# Side-chain swaps in a minibinder against ribosomal protein uL18

A tyrosine stands out on the β-sheet of the target, bacterial large ribosomal subunit protein uL18, with a phenylalanine beside it and basic loops nearby. An 89-residue helical minibinder was edited against this surface in successive rounds, each made on and compared with the best design so far, called the reference. All structures and outcomes were computed predictions, and no affinity was measured.

Target sequence: MKVLLRSKRSRAKTKGSASRPRLSVFRSNRFVYTQIIDDEKGVTLVSANEKELKLEGKAVEKAKELGLLIAKKAKAAKISAIVFDRGSYKYHGRVKQIAEGAREGGLKF

Starting binder: MEKLKKALKKLKRIVAESEDLKEAGRKLIKAGYKREPLEKISYGEFPDDKEGALLKGAKFMLNLAADQAKSKEEALEYLEDQEEYVDKQ

Predicted complex (target, then binder):
């Protein structure tokens, strides 16, 4: 009868908190949007849209600059540590460059 | 995938046929599209499967356009971006 009852609601464990908020990445074909989110309060602490950079060049180069930008905004908001959330994207290309830029900009994760 | 592509084309048509963002917003609400805060869409887990991830991404892009577009032309740019992204998958 009830021999095998499995609740597989998923296992996404990338959650942020006030002390270690979540750096979330949304990637479109033309740009990337990043947010640092306090998941406990359900608020975005800082965000950066690639369109803010007004840079010319390759997507991976802009992605690194975006990582630096979100790190700069995070530091101005007294955020030094984050949890990186790659979502469903592979840790490669633009997603990897955002993370590397954020680390270079001083975020710990 | 076919349903998502059709939905994106419908969204683009509604925005393109509208006079401005205010009219586009009214028409989208009448068509059943609901605004959600971006942080809510980003909260929690992203789906592991490709189709679910594309759906969440399209939902995010629609609401990002609603939050940041300053004209119907800019809103169409966001929707075209997402349509192109979905078409490449």
């Amino acid at each position: 009868m009830k021999v095998l009852l499995r609740s597989k609601r998923s296992r996404a464990k990338t959650k942020g908190s006030a002390s270690r908020p979540r750096l979330s990445v949304f990637r479109s074909n033309r740009f990337v949007y990043t947010q640092i989110i306090d998941d406990e309060k359900g608020v975005t602490l800082v965000s950066a849209n690639e369109k803010e950079l007004k840079l010319e060049g390759k997507a991976v180069e802009k992605a690194k600059e975006l990582g630096l930008l979100i790190a700069k905004k995070a530091k101005a908001a007294k955020i030094s540590a984050i949890v990186f959330d790659r979502g469903s994207y592979k840790y490669h290309g633009r997603v990897k460059q955002i993370a590397e830029g954020a680390r270079e900009g001083g975020l710990k994760f | 995938m076919e349903k998502l592509k059709k939905a994106l084309k419908k969204l683009k048509r509604i925005v393109a046929e509208s006079e401005d963002l205010k009219e586009a917003g009214r028409k989208l609400i009448k068509a059943g599209y609901k605004r959600e805060p971006l942080e809510k869409i980003s909260y929690g887990e992203f789906p592991d499967d490709k189709e679910g991830a594309l759906l969440k991404g399209a939902k995010f892009m629609l609401n990002l356009a609603a939050d940041q577009a300053k004209s119907k032309e800019e809103a169409l740019e966001y929707l075209e971006d997402q349509e192109e992204y979905v078409d490449k998958q």

## Round 1: L64R

The first swap put arginine in place of Leu64 in binder helix 3. The starting design could not be placed reliably on the target, so the leucine's partners were unknown. The variant came out behind in the prediction. It also lacked a dependable pose, leaving the loss unexplained.

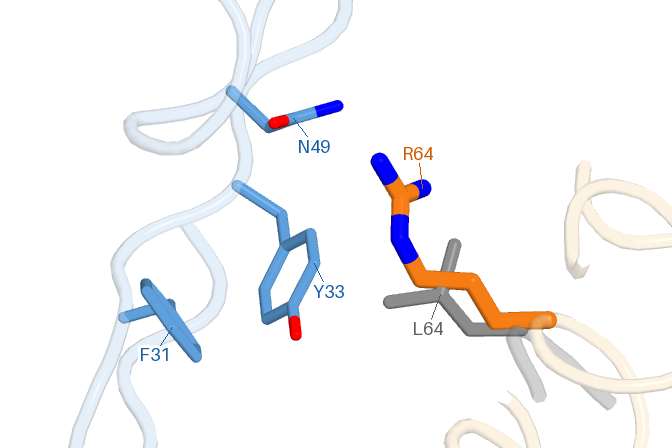
L64R is shown with the old side chain in gray, the new one in orange, and target Phe31, Tyr33 and Asn49 in blue. Only one of the repeated predictions is pictured each time, with dashes for its possible hydrogen bonds; the text counts only contacts that most of the models share.

## Round 2: Y78T and Q82N

Binder Tyr78 and Gln82, both in helix 4 and without assignable contacts, became the smaller threonine and asparagine. Predicted affinity decreased. The binder's placement remained uncertain, and neither swap could be singled out.

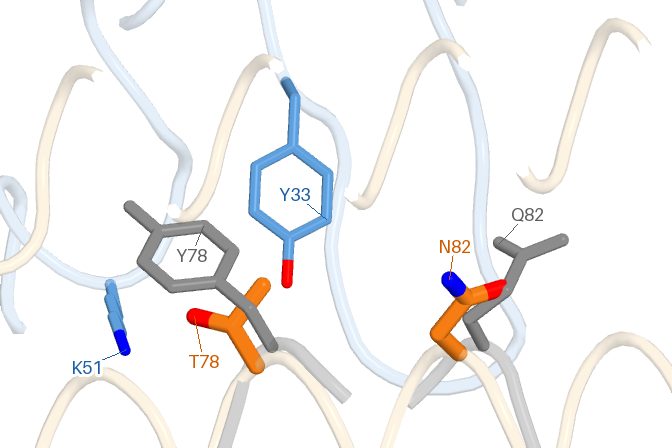
Y78T and Q82N are shown with target Tyr33 and Lys51.

## Round 3: S42V and M61Y

Valine replaced Ser42 in a binder loop, and tyrosine replaced Met61 in helix 3; neither original residue had known partners. Predicted affinity was essentially unchanged. No trustworthy pose emerged, and the starting design remained the reference.

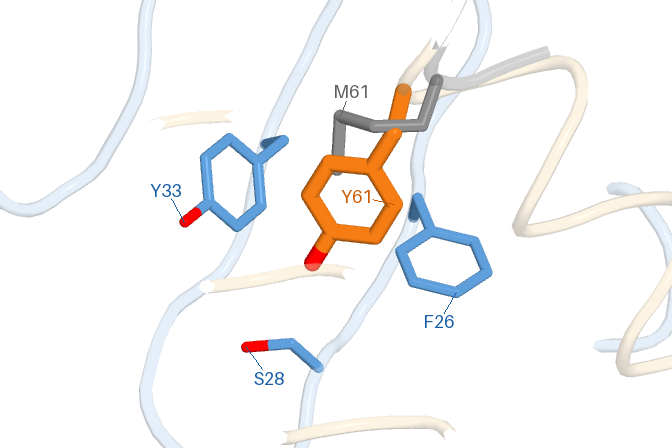
M61Y is shown with target Phe26, Ser28 and Tyr33.

## Round 4: Q82L

Gln82 in binder helix 4, its contacts still undefined, was changed to leucine. This swap was predicted to boost binding greatly, and the variant became the reference. The binder now adopted a defined pose, although Leu82 made no lasting contact with the target. Leucine is hydrophobic and favors helices, so it may have steadied the fold that presents the binding face.

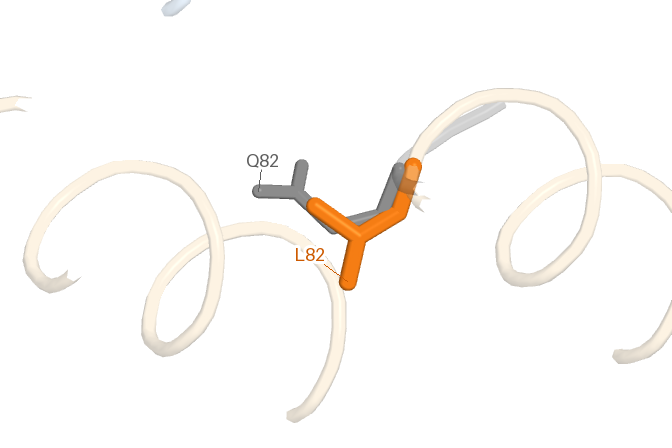
Q82L is shown with no target residue close enough to be drawn.

## Round 5: R35H and G44Y

Arg35 in binder helix 2, which hydrogen-bonded to the backbone of target Gly42 and leaned on Val43, became histidine. Binder Gly44, a loop residue without a regular partner, became tyrosine. The variant came out about level in the prediction and was not kept. The pose shifted and neither new residue engaged the target, suggesting that the arginine's contacts were dispensable.

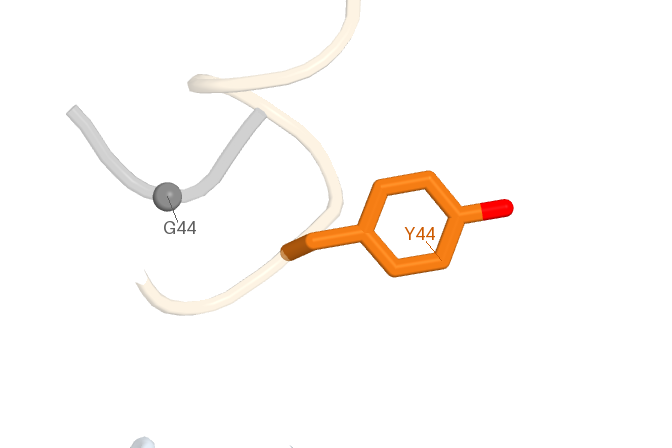
G44Y is shown with no target residue within drawing distance.

## Round 6: F60D and M61V

In binder helix 3, Phe60 became aspartate and Met61 became valine. The ring had nestled among target Ser24, Val25, Phe26, Tyr33, Thr34 and Gln35, while the methionine covered Phe26 and Tyr33. Predicted affinity was lower.

In a shifted pose, Asp60 formed a salt bridge with target Arg22 but approached the like-charged Asp85. Val61 kept the methionine's partners, and binder Gln68 lost hold of target Val46 and Ser47. The new polar contacts probably could not replace the ring's broad packing, though the valine may have contributed.

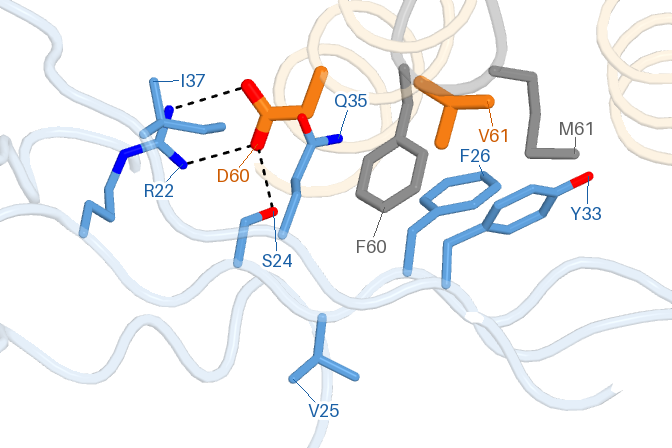
F60D and M61V are shown with target Arg22, Ser24, Phe26, Tyr33 and Gln35.

## Round 7: E84N and Y85A

Binder Glu84, which lay against target Arg30, became asparagine. Its helix 4 neighbor Tyr85, which rested on target Phe26 and Ser28, became alanine. The pair was predicted to diminish binding. The binder moved, and both replacements merely grazed target Asn29. Losing aromatic surface, a negative charge beside arginine, or both could account for the decline.

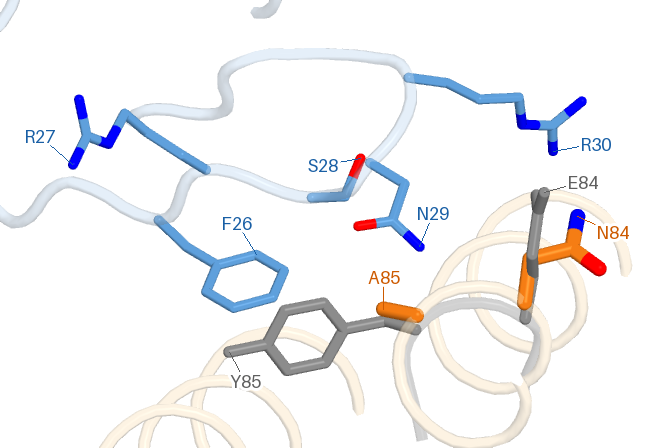
E84N and Y85A are shown with the target segment from Phe26 to Arg30.

## Round 8: Y43Q and D81Y

Glutamine replaced binder loop residue Tyr43, which had contacted target Arg22. Tyrosine replaced Asp81 in helix 4, which had hydrogen-bonded to target Ser28 and Tyr33 and lain against Arg30. The variant came out far behind in the prediction and could no longer be placed reliably. A bulky ring plausibly disrupted the aspartate's polar niche, although that swap was not isolated.

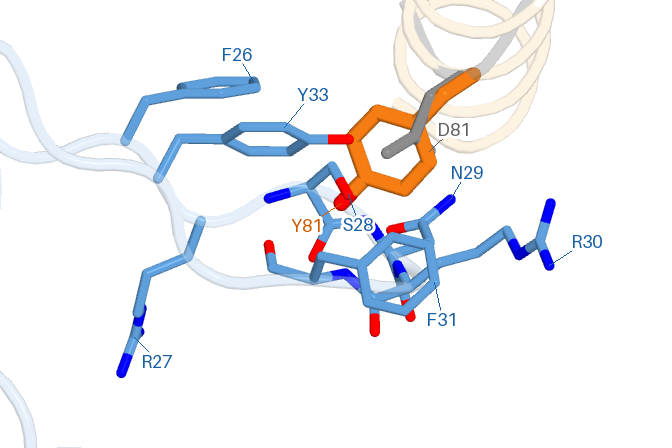
D81Y is shown with target Phe26, Ser28, Arg30 and Tyr33.

## Round 9: E36L and I41T

Binder loop residues Glu36 and Ile41, neither in consistent contact with the target, became leucine and threonine. Predicted affinity increased, and both swaps joined Q82L in the reference. The pose shifted, yet neither replacement acquired a stable partner. Their contacts did not explain the gain, which may have come from a change in loop shape.

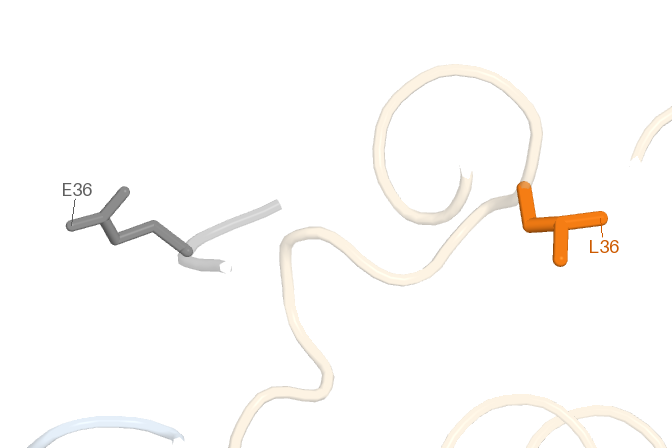
E36L is shown with no target residue near enough to appear.

## Round 10: E77R and D81Y

In binder helix 4, arginine replaced Glu77, the salt-bridge partner of target Lys51, and tyrosine replaced Asp81, still bonded to target Ser28 and Tyr33. Predicted affinity decreased sharply.

In the altered pose, Arg77 brought positive charge close to target Lys51. Tyr81 hydrogen-bonded to that lysine and still met Arg30, but lost the aspartate's bonds. Together with round 8, this suggested that the basic patch suited acidic partners.

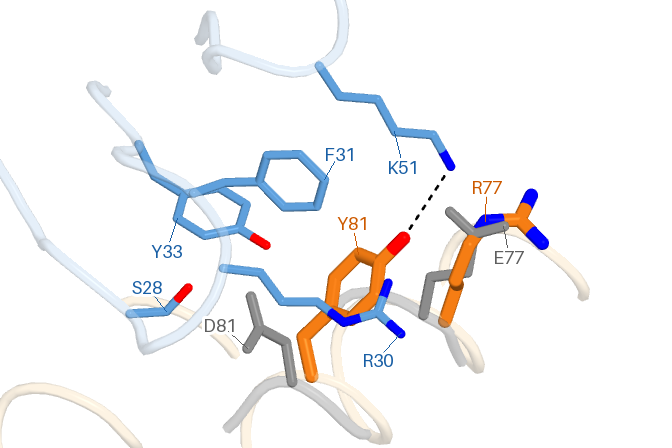
E77R and D81Y are shown with target Ser28, Arg30, Tyr33 and Lys51.

## Round 11: Q68G

Gln68 in binder helix 3 was reduced to glycine. It had run along target Thr44, Val46 and Ser47, hydrogen-bonding to the threonine and serine. Predicted affinity held roughly steady, and the reference was retained. Gly68 only brushed target Ser47, while binder Glu45 reached target Arg11 and binder Lys70 neared the like-charged target Lys73. The glutamine's bonds apparently offered little net benefit.

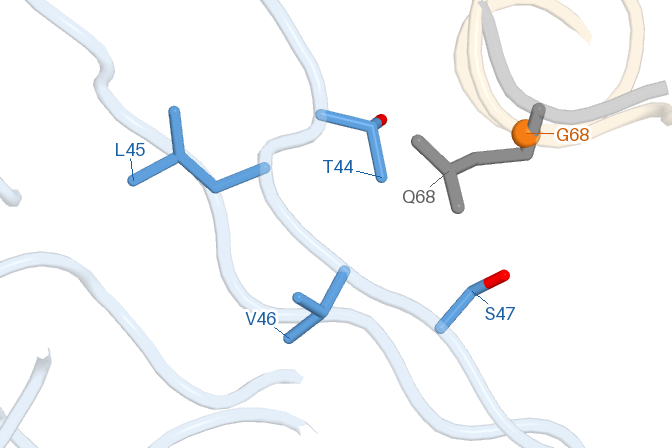
Q68G is shown with target Thr44, Leu45, Val46 and Ser47.

## Round 12: G44Y and E45Y

Tyrosines replaced binder loop residues Gly44 and Glu45. Both had skimmed target Arg11, and the glutamate also Ser10. The design came out behind in the prediction. Tyr44 found no regular partner, Tyr45 met target Lys8 and Arg9, and binder Asp48 gained a salt bridge with target Arg11. These added contacts did not explain the loss; reduced loop flexibility or negative charge might have.

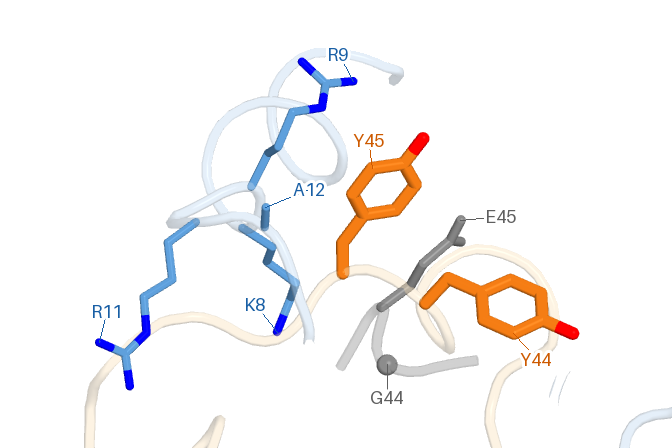
G44Y and E45Y are shown with target Lys8, Arg9, Arg11 and Ala12.

## Round 13: K56Q and F60S

In binder helix 3, Lys56, in faint contact with target Gly87 and Ser88, became glutamine, and Phe60, seated on the target sheet, became serine. The swaps were predicted to diminish binding.

Gln56 stayed peripheral, and Ser60 kept only the position's backbone hydrogen bond to target Gln35. Lost ring packing was the likelier cause, and new bonds from binder Tyr43 to target Thr14 and Asp85 apparently did not offset it.

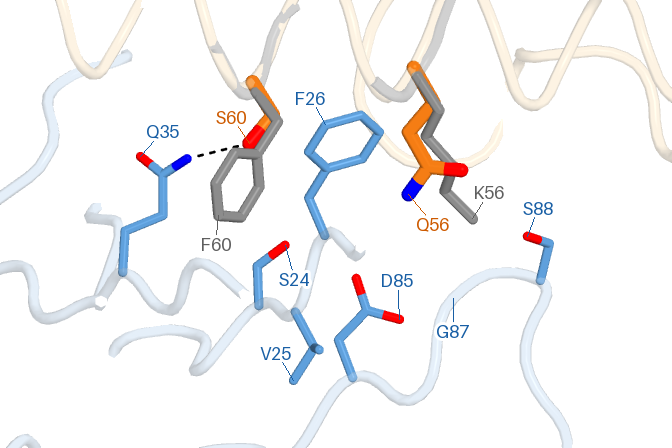
K56Q and F60S are shown with target Ser24, Phe26, Gln35, Gly87 and Ser88.

## Round 14: F60N and Q68L

Asparagine replaced binder Phe60 beside target Phe26 and Tyr33, and leucine replaced binder Gln68 along target Thr44, Val46 and Ser47. Predicted affinity was much lower.

Asn60 bonded to target Ser24 and kept its backbone bond but lost the ring's packing. Leu68 kept the glutamine's neighbors without its hydrogen bonds, and binder Asp67 no longer rested on target Thr44. Since glycine had been tolerated at position 68, the missing ring seemed the stronger explanation, although leucine may have carried its own cost.

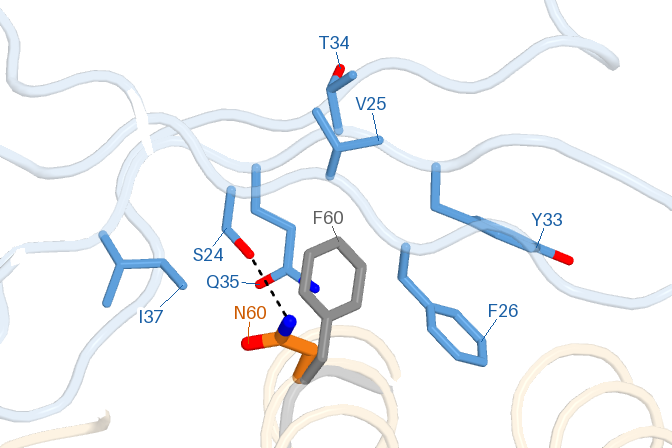
F60N is shown with target Ser24, Phe26, Tyr33, Gln35 and Ile37.

## Round 15: F60W and Q68L

The same leucine swap at binder Gln68, on the target's Thr44–Ser47 strand, was paired with tryptophan in Phe60's seat on the sheet. This variant came out far behind in the prediction.

Trp60 retained the phenylalanine's partners and added a hydrogen bond to target Ser24, but the pose shifted. The larger ring may have displaced the helix. Alternatively, Leu68, common to this round and the previous one, may have covered polar strand groups without satisfying them.

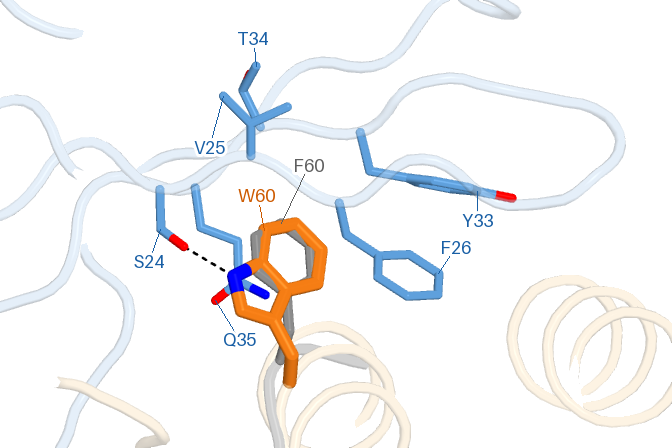
F60W is shown with target Ser24, Val25, Phe26, Tyr33, Thr34 and Gln35.

## Round 16: G44Y and L64F

Binder Gly44, at the fringe of target Arg11, became tyrosine, and binder Leu64, against target Tyr33, became phenylalanine. Predicted affinity decreased.

Tyr44 hydrogen-bonded to target Arg22 and Asp39, while Phe64 spread over target Tyr33, Gln35 and Ser47 through Asn49. The binder shifted, however, and its Asp67 and Gln68 lost their bonds to the backbone of target Thr44. The added bulk may have gained contacts at the expense of the helix's fit.

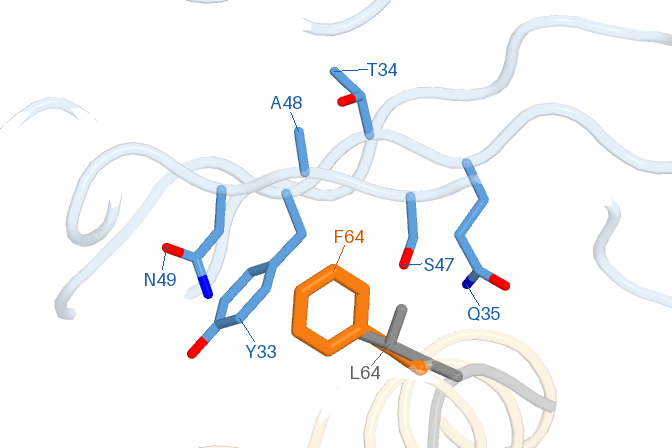
L64F is shown with target Tyr33, Gln35, Ser47, Ala48 and Asn49.

## Round 17: F60Y and Q68M

Binder Phe60, lying by target Phe26 and Tyr33, gained a hydroxyl as tyrosine, and binder Gln68, bonded to target Thr44 and Ser47, became methionine. Predicted affinity was lower than that of the reference.

Tyr60 kept most of the packing and hydrogen-bonded to the target backbone at Ser24, Tyr33 and Gln35. Met68 lay along target Thr44 through Ser47 without hydrogen bonds, and binder Asp67 lost its packing against that threonine. Burying the hydroxyl may have cost more than its bonds returned, but the methionine's share was unresolved.

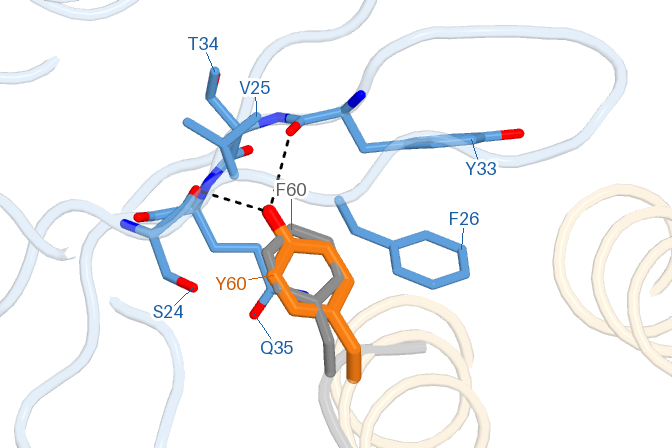
F60Y is shown with target Ser24, Phe26, Tyr33 and Gln35.

## Round 18: Y43H and Q68K

Histidine replaced binder Tyr43, which by now bonded to the backbone of target Ala12 and touched Thr14, Lys15 and Asp39. Lysine replaced binder Gln68 on the target's Thr44–Ser47 strand. The variant came out ahead in the prediction and became the reference.

His43 made only glancing contacts. Lys68 stretched along the strand and hydrogen-bonded to the backbone of target Leu45. In binder helix 2, Ile29 reached target Arg6, and the binder's own Tyr33 met target Leu5 and Arg6. Lysine's long stem and polar tip may have suited the strand, or the smaller histidine may have let helix 2 approach; neither was tested alone.

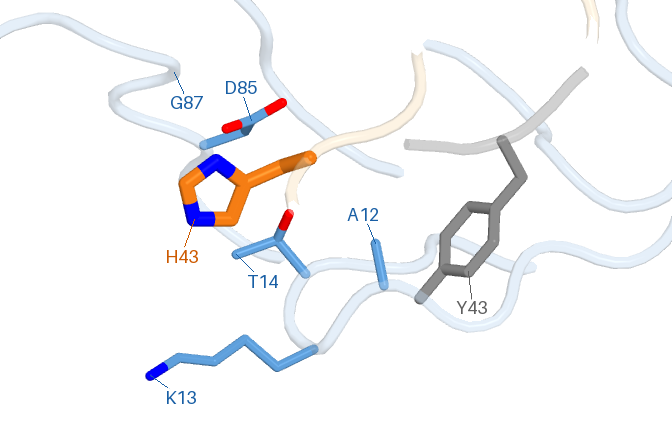
Y43H is shown with target Ala12, Lys13, Thr14, Asp85 and Gly87.

## Round 19: S42Q and M61W

Binder loop residue Ser42, lightly touching target Ser10 and Ala12, became glutamine. Met61 in helix 3, tucked against target Phe26 and Tyr33, became tryptophan. The pair was predicted to diminish binding severely, and no reliable pose remained. The rigid indole was probably too large for the methionine's space, though an effect of Gln42 could not be excluded.

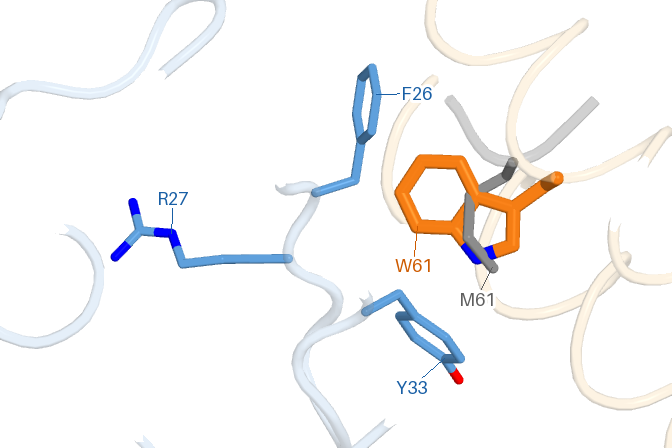
M61W is shown with target Phe26, Arg27 and Tyr33.

## The resulting design and the target's preferences

The best design was that of round 18, which carried E36L, I41T, Y43H, Q68K and Q82L. Its interface was modelled with confidence, and its predicted affinity was far higher than at the start.

Final binder: MEKLKKALKKLKRIVAESEDLKEAGRKLIKAGYKRLPLEKTSHGEFPDDKEGALLKGAKFMLNLAADKAKSKEEALEYLEDLEEYVDKQ

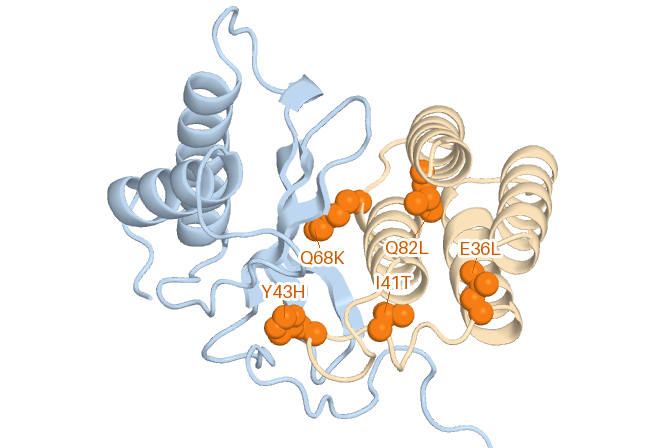
The whole final complex is shown with the target in pale blue, the binder in pale orange, and side chains that differ from the start as orange spheres.

The predictions favored a hydrophobic face on binder helix 3, with Phe60, Met61 and Leu64 covering the sheet around target Phe26 and Tyr33. Further along, Asp67 paired with target Arg6 and bonded to the Thr44 backbone, while a long side chain with a polar tip, Lys68, followed the strand. On helix 4, the favored design set aromatic Tyr78 and Tyr85 against the target's rings and offered acids to its basic rim: Glu77 to Lys51, Asp81 to Ser28, Tyr33 and Arg30, and Glu84 to Arg30. Positions without steady target contact also mattered, with leucine at 82 giving the only predicted gain traceable to a single swap.

Most swaps came in pairs, so the cautions are tentative. The predictions disfavored every design that replaced binder Phe60, as well as those with tryptophan at 61, phenylalanine or arginine at 64, leucine or methionine at 68, or a loss of these helix 4 acids. They favored side chains matched to the site in size and charge over those that merely added contacts.